Side-chain substitutions in a nanobody directed at a bacterial aldo/keto reductase

Target sequence: RRANAILGEAGFAVSAVQNHYSLLYRSSEYAGILDYCRNNNMTFFAYMVLEQGALSGRYNTTRPMPVGSDRAVKYNPVLPQLEELTKAMAEMGKEKNASVAQVAIAWAISKGAVPLIGATKVQHVLDAAKASTFMLDNDEIKRLESLADDAGIDTRGSWEASMELIS

Starting nanobody sequence: QVQLQESGGGLVQAGGSLRLSCAASGSSIINRFVGWYRQAPGKQREFVAISWVGATAYAGSVKGRFTISRDNAKNTVYLQMNSLEPEDTAVYYCNVRQGNNLYWGQGTQVTVSA

This is the structural model for those sequences.
Amino acid sequence: RRANAILGEAGFAVSAVQNHYSLLYRSSEYAGILDYCRNNNMTFFAYMVLEQGALSGRYNTTRPMPVGSDRAVKYNPVLPQLEELTKAMAEMGKEKNASVAQVAIAWAISKGAVPLIGATKVQHVLDAAKASTFMLDNDEIKRLESLADDAGIDTRGSWEASMELIS
Amino acid sequence: QVQLQESGGGLVQAGGSLRLSCAASGSSIINRFVGWYRQAPGKQREFVAISWVGATAYAGSVKGRFTISRDNAKNTVYLQMNSLEPEDTAVYYCNVRQGNNLYWGQGTQVTVSA
Repeated sequence: RRANAILGEAGFAVSAVQNHYSLLYRSSEYAGILDYCRNNNMTFFAYMVLEQGALSGRYNTTRPMPVGSDRAVKYNPVLPQLEELTKAMAEMGKEKNASVAQVAIAWAISKGAVPLIGATKVQHVLDAAKASTFMLDNDEIKRLESLADDAGIDTRGSWEASMELIS
Repeated sequence: QVQLQESGGGLVQAGGSLRLSCAASGSSIINRFVGWYRQAPGKQREFVAISWVGATAYAGSVKGRFTISRDNAKNTVYLQMNSLEPEDTAVYYCNVRQGNNLYWGQGTQVTVSA
């Protein structure tokens, strides 16, 4: 409501919202922004659905992200906490002939978000296409969300953390 | 609550072309995943093509021959099918995904004769 409420008072309407949204970062959902978009025929675009690869199934404690990157600094220390979540995603993916990444994307789609996938990377387009073709049932969604909550990981960037303190 | 109606199917000779339409009503399909699937007799329904937010993807068996497109003003999605083969014979369905809901049309028959 924050941006749209201000624009609505000035006689404008916002047709879309773009926010960070993933199994590990659900701030827009808890703030009611996701429901607001659904109820007002607005599109919610989710970015960082895969948390820079942390939710891809590619990395774990024995195969961490390559050292020397900002993402390795952020995510490698918390890969142990992600293991139960990514294991459950892999099990669900096996039943659906889908990857861990595709399960993460399918979860975001099931919540009513449209994942922002770079059109110039063929693999990302194919992952989104596959994720849109299968459904997660309510028990699967609840399990992923519970495991993500139990992981207790703060995935906010410094500017995102600052914005949440202000709000 | 979106309703979908396919049209444009029919009988065509191998090498020919058809254009399928999927008209949506009840809700806008802008920025939604809209796909085409097909089911041949005795087989599982299979993916053909999908479109969303400036992106498309195709099954390998139809890539280069089929093109998905949209007309947002008409709330309609199309499947242009060129160089048709007998193996393309099936009932073609469109769908749209809205959150954790998947809406299907009734299907349109495509028959490709040798």

The site combined helical residues of the target, including Ile109, Ser110, Val125, Ala129 and Ser132, with strand residues Thr43 and Phe45 and the Phe134–Leu136 loop. The nanobody approached it with all three binding loops, CDR1 to CDR3; its residues are numbered sequentially, not by an antibody scheme. All structures and effects on binding came from calculation rather than experiment.

The first design, F33Q/N101L, was predicted to be strongly deleterious relative to the starting nanobody. In CDR1, Phe33 had packed against target Ile109, Pro115 and Ser132, whereas Asn101 in CDR3 only grazed target Met135. No reliable binding pose emerged. Polar glutamine may have replaced the ring poorly, although the two substitutions were not separated.

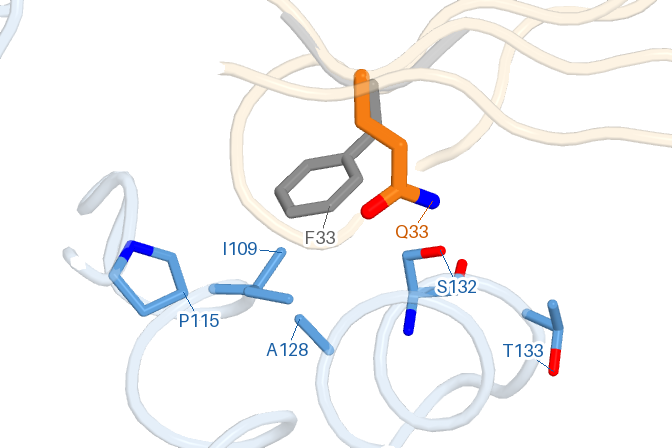
F33Q overlaid on the earlier pose, with the old side chain gray, the new one orange, and target residues including Ile109, Pro115 and Ser132 blue. These views use one predicted model apiece and draw its polar contacts as dashes; the discussion ignores those that don't recur across predictions.

N31G/R32N, in CDR1, was predicted to be neutral. Asn31 had packed against and hydrogen-bonded to target Thr43, which glycine merely brushed, and the faint contact of Arg32 with target Asn41 disappeared. Neither interaction seemed essential, and the starting design was kept.

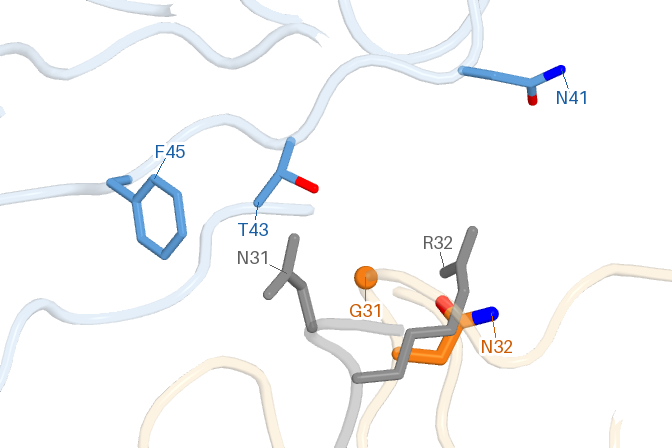
N31G/R32N beside target Asn41, Thr43 and Phe45.

For R32Q/R97Y/G99K, the prediction was strongly deleterious, with no dependable pose. Arg97 in CDR3 had packed against target Ile109, Ser132 and Met135 and hydrogen-bonded to the backbone of Ala131, Ser132 and Phe134. Tyrosine cannot reproduce arginine's spread of hydrogen-bond donors, but lysine might also have crowded the spot where Gly99 skirted target Ile109, Ser110 and Gly112.

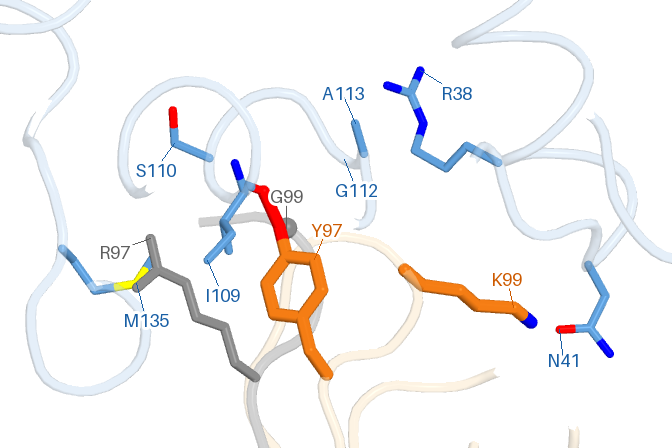
R97Y and G99K near target Ile109, Ser110, Gly112 and Met135.

The CDR3 substitution L102F was predicted to be beneficial, giving a new best design. Leucine had grazed target Met135, and phenylalanine lightly touched Ser132 as well. Elsewhere, framework Phe47 met target Thr133, Asn100 gained a hydrogen bond to target Ser110, and Asn31 reached target Phe45 while losing its bond to Thr43. Arg97 stopped packing on Met135. The benefit may have come from this resettling more than from the ring itself.

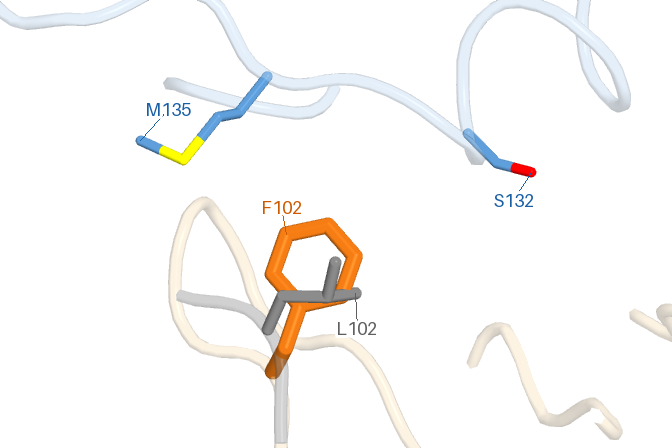
L102F beside target Ser132 and Met135.

Against this new best, F33Y/G99A/N100D was predicted to be strongly deleterious and could not be placed with confidence. Asn100 in CDR3 had packed against target Ser110 and Met135, hydrogen-bonding to Ser110 and the Leu136 backbone. Aspartate lacks its amide donor, tyrosine brought a hydroxyl to a largely nonpolar patch, and alanine added bulk at position 99; any could have contributed.

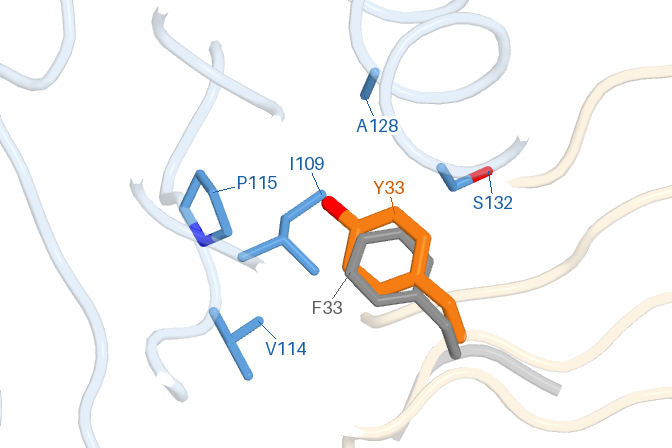
F33Y near target Ile109, Pro115 and Ser132.

V53T/G99H/F102L also had a strongly deleterious predicted effect and no reliable pose. It made CDR2 Val53, which had packed against target Phe45, more polar, replaced Gly99 with a ring, and reversed the earlier beneficial substitution. Their individual costs could not be distinguished.

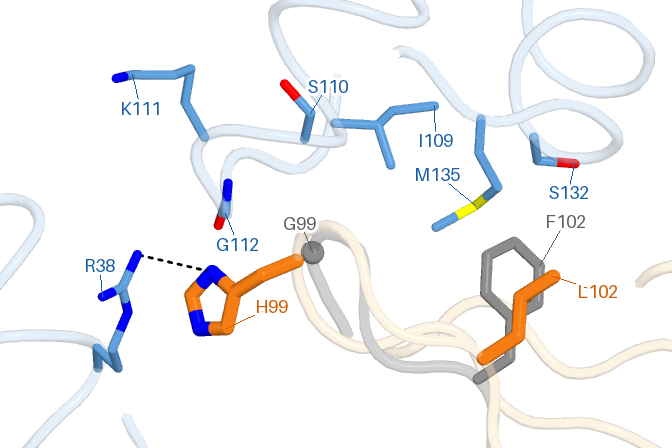
G99H and F102L with target Ile109, Ser110, Gly112, Ser132 and Met135.

The pair A55I/N100P was predicted to be strongly deleterious. In CDR2, isoleucine packed against target Val125, which alanine had only grazed. Proline, however, lost the hydrogen bonds of Asn100 and made just glancing contact with target Ile109, Ser110 and Met135. Having no hydrogen-bond donor and a constrained backbone, it was the likelier cause.

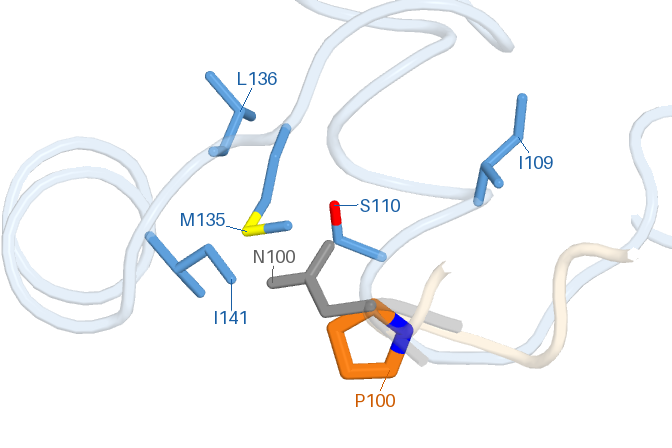
N100P near target Ile109, Ser110, Met135 and Leu136.

G99T alone proved strongly deleterious in the prediction. Threonine brushed the same target residues as glycine, but the contacts gained with L102F vanished and Asn31 recovered its bond to target Thr43. CDR3 may have needed glycine's small size or backbone freedom here, which would also fit the earlier results with lysine, alanine and histidine.

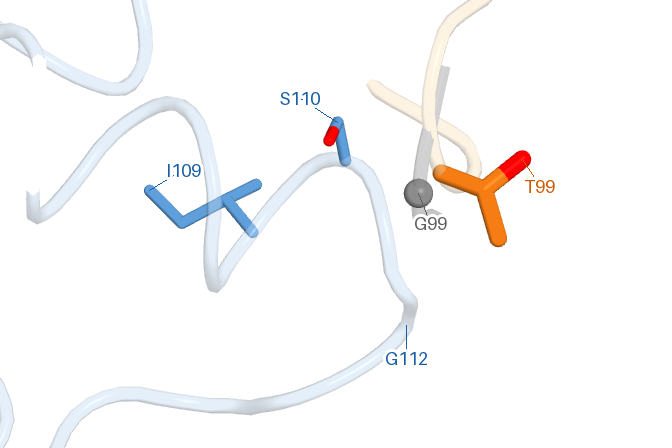
G99T beside target Ile109, Ser110 and Gly112.

On its own, N31G was predicted to be neutral and was not retained. Packing against target Thr43 and Phe45 gave way to light contact with Thr43 and Val114, again suggesting that the asparagine contributed little.

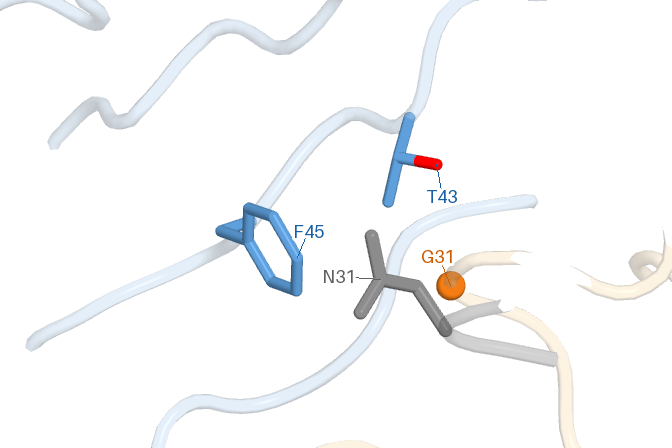
N31G beside target Thr43 and Phe45.

A57V/F102M was predicted to be beneficial and became the best design so far. In CDR2, Ala57 had scarcely reached target Ala129, whereas valine packed against Val125, Leu126 and Ala129, a nonpolar helix face suited to an aliphatic side chain. Flexible Met102 lay against target Thr133, Phe134 and Met135. Asn100 exchanged its earlier hydrogen bond to target Ser110 for one between their backbones, Asn31 bonded to target Thr43 again, and Phe47 left Thr133. Either substitution, or both, could have supplied the gain.

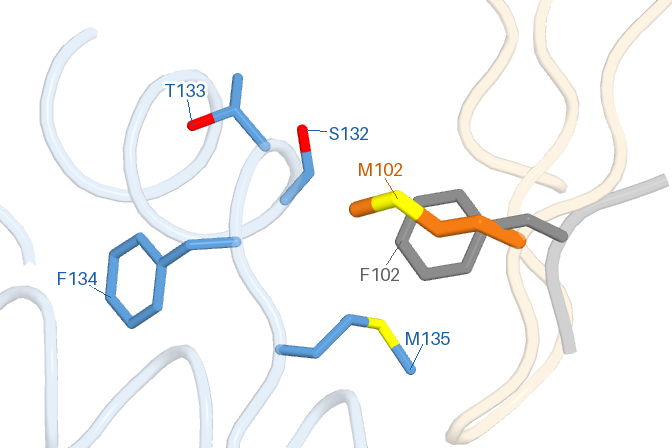
F102M with target Ser132, Thr133, Phe134 and Met135.

With F33W/R97H/G99E, the predicted effect was strongly deleterious, and the pose became uncertain. Tryptophan may have overfilled the space beside target Ile109 and Pro115, and histidine lacks arginine's reach toward the target backbone. Replacing Gly99 might also have been enough by itself.

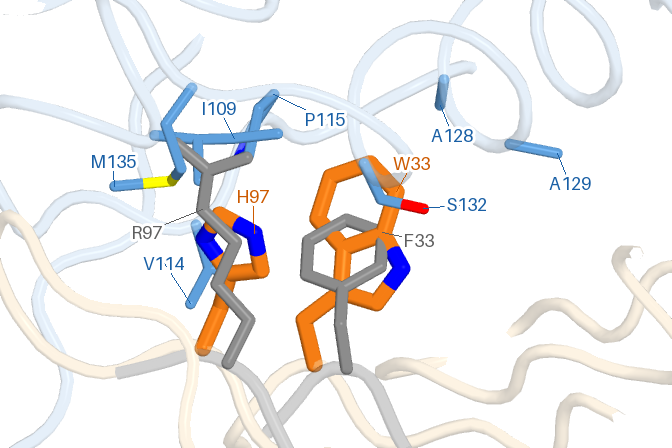
F33W and R97H near target Ile109, Pro115, Ser132 and Met135.

N31S/I50V/A55K was predicted to be beneficial, and all three substitutions were carried forward. Ser31 kept the hydrogen bond and packing with target Thr43 but left Phe45. In CDR2, the smaller Val50 still packed against target Ala129, while Lys55 lay against target Val125, presumably through its hydrocarbon stem. Framework Phe47 regained target Thr133. The fit along the helix may have improved, but no substitution could be credited individually.

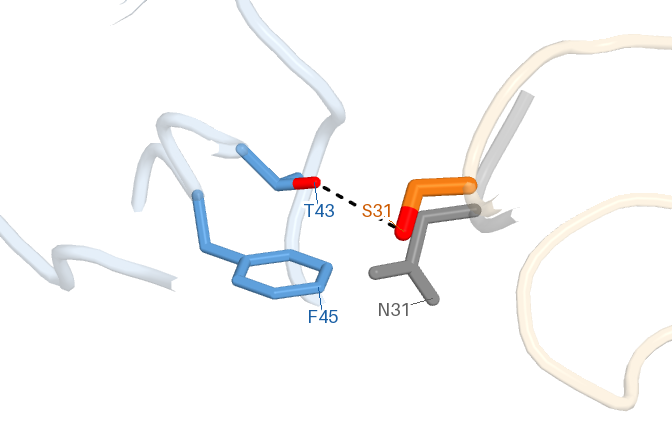
N31S beside target Thr43 and Phe45.

Next, M102W was predicted to be deleterious. Tryptophan kept methionine's partners and added target Ser132, yet the backbone hydrogen bond between Asn100 and target Ser110 was lost. The rigid ring may have nudged CDR3 aside, at a cost that broader contact did not repay.

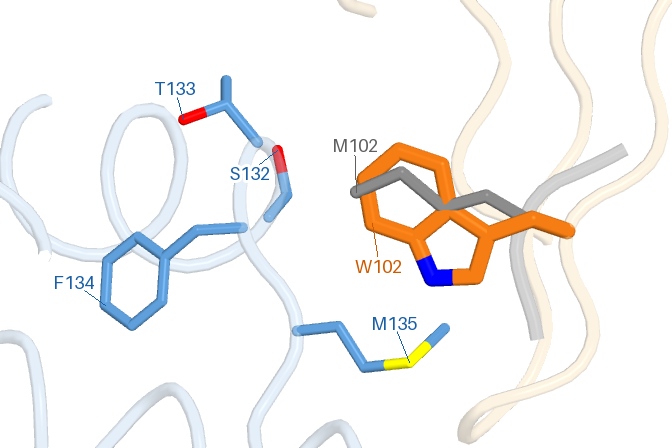
M102W with target Ser132, Thr133, Phe134 and Met135.

The prediction for S28G/S31R/R97N was strongly deleterious, leaving no trustworthy pose. Ser28 in CDR1 had only grazed target Asn41, and arginine added bulk and charge beside target Thr43. Asparagine was probably too short to maintain the bonds from position 97 to the target backbone, although this was not tested alone.

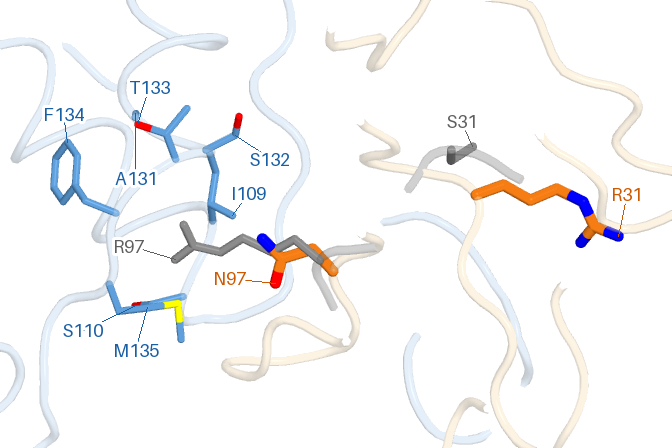
R97N and S31R overlaid on the earlier pose, with target residues including Ile109, Ala131, Ser132 and Phe134.

S31W/M102T was predicted to be deleterious. Trp31 packed against target Thr43 and Phe45 without serine's hydrogen bond, and Thr102 retained only a light touch on target Met135. Arg97 gained packing with Met135 but lost its bond to the target's Ala131 backbone. Since position 31 had tolerated losing its hydrogen bond before, the shortening at 102 was a plausible, unproven cause.

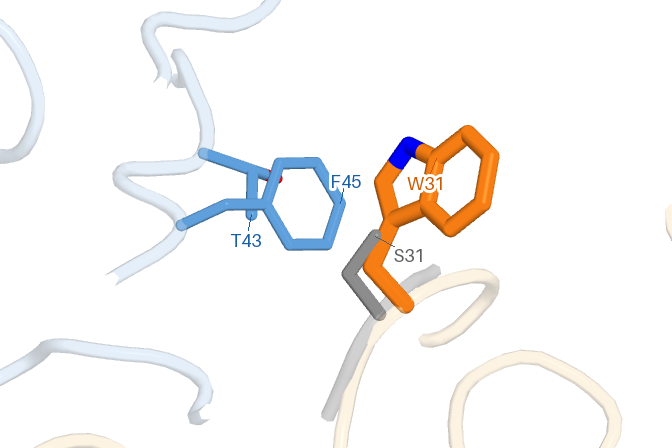
S31W beside target Thr43 and Phe45.

V57L, an addition of one methylene group, was predicted to be strongly deleterious. Leucine packed against target Leu126 and Ala129 just as valine had, and the only loss was between Met102 and target Phe134. These contacts did not explain so large an effect, though valine's compact shape may have suited the helix better.

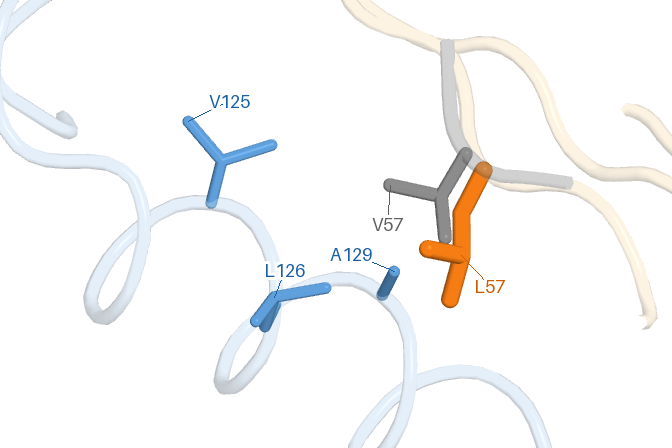
V57L against target Val125, Leu126 and Ala129.

S28H/F33T/R97K gave a strongly deleterious prediction and no well-defined pose. Besides enlarging peripheral Ser28, it removed the ring that packed against target Ile109 and Pro115. Lysine preserved the charge of Arg97 but not its flat guanidinium group, which can bridge several backbone carbonyls. Either loss might have unseated the nanobody.

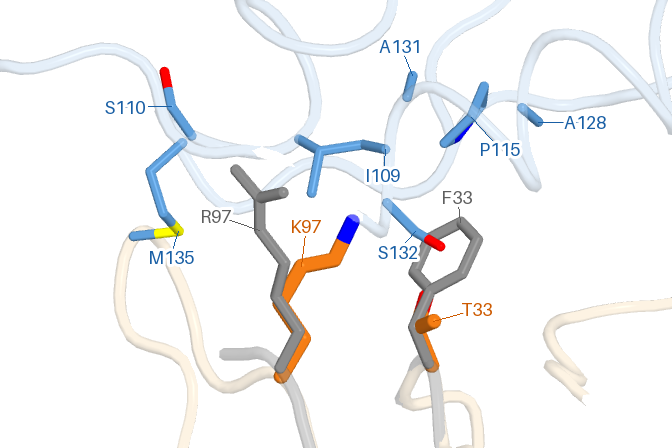
R97K and F33T overlaid on the earlier pose, with target residues including Ile109, Pro115, Ala131 and Ser132.

The best design overall carried N31S/I50V/A55K/A57V/L102M. It was predicted to bind far better than the starting nanobody, with a confidently modelled interface.

Final nanobody sequence: QVQLQESGGGLVQAGGSLRLSCAASGSSIISRFVGWYRQAPGKQREFVAVSWVGKTVYAGSVKGRFTISRDNAKNTVYLQMNSLEPEDTAVYYCNVRQGNNMYWGQGTQVTVSA

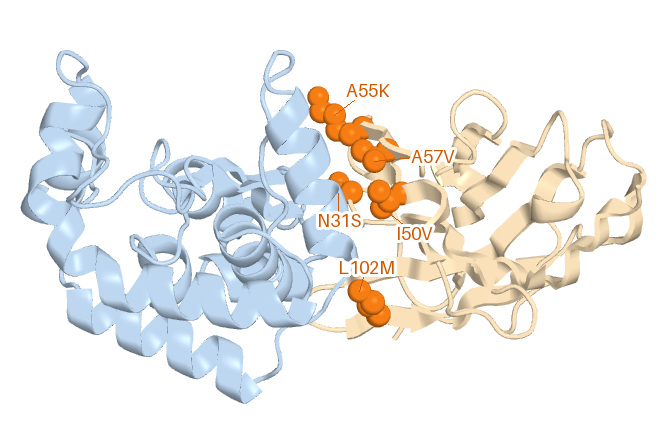
The final complex, with the target pale blue, the nanobody pale orange, and side chains that differ from the start as orange spheres.

The predictions favored a binder with Phe33 against target Ile109 and Pro115, Arg97 bonding to the backbone of target Ala131, Ser132 and Phe134, and Asn100 linking target Ser110 and Leu136. Every design altering these residues fared much worse, although none was replaced alone. Glycine was preferred at 99, where even threonine was costly.

Along the target's Val125–Ala129 helix face, the favored arrangement surrounded Trp52, which was never varied, with compact Val50 and Val57 and the stem of Lys55, while Val53 covered target Phe45. Position 102 was best served by a long, flexible, nonpolar side chain against target Thr133–Met135, whereas position 31 accepted small residues with or without a hydrogen bond. The predictions argued against leucine at 57, tryptophan at 102, and any added bulk that cost CDR3 its hydrogen bonds to the target.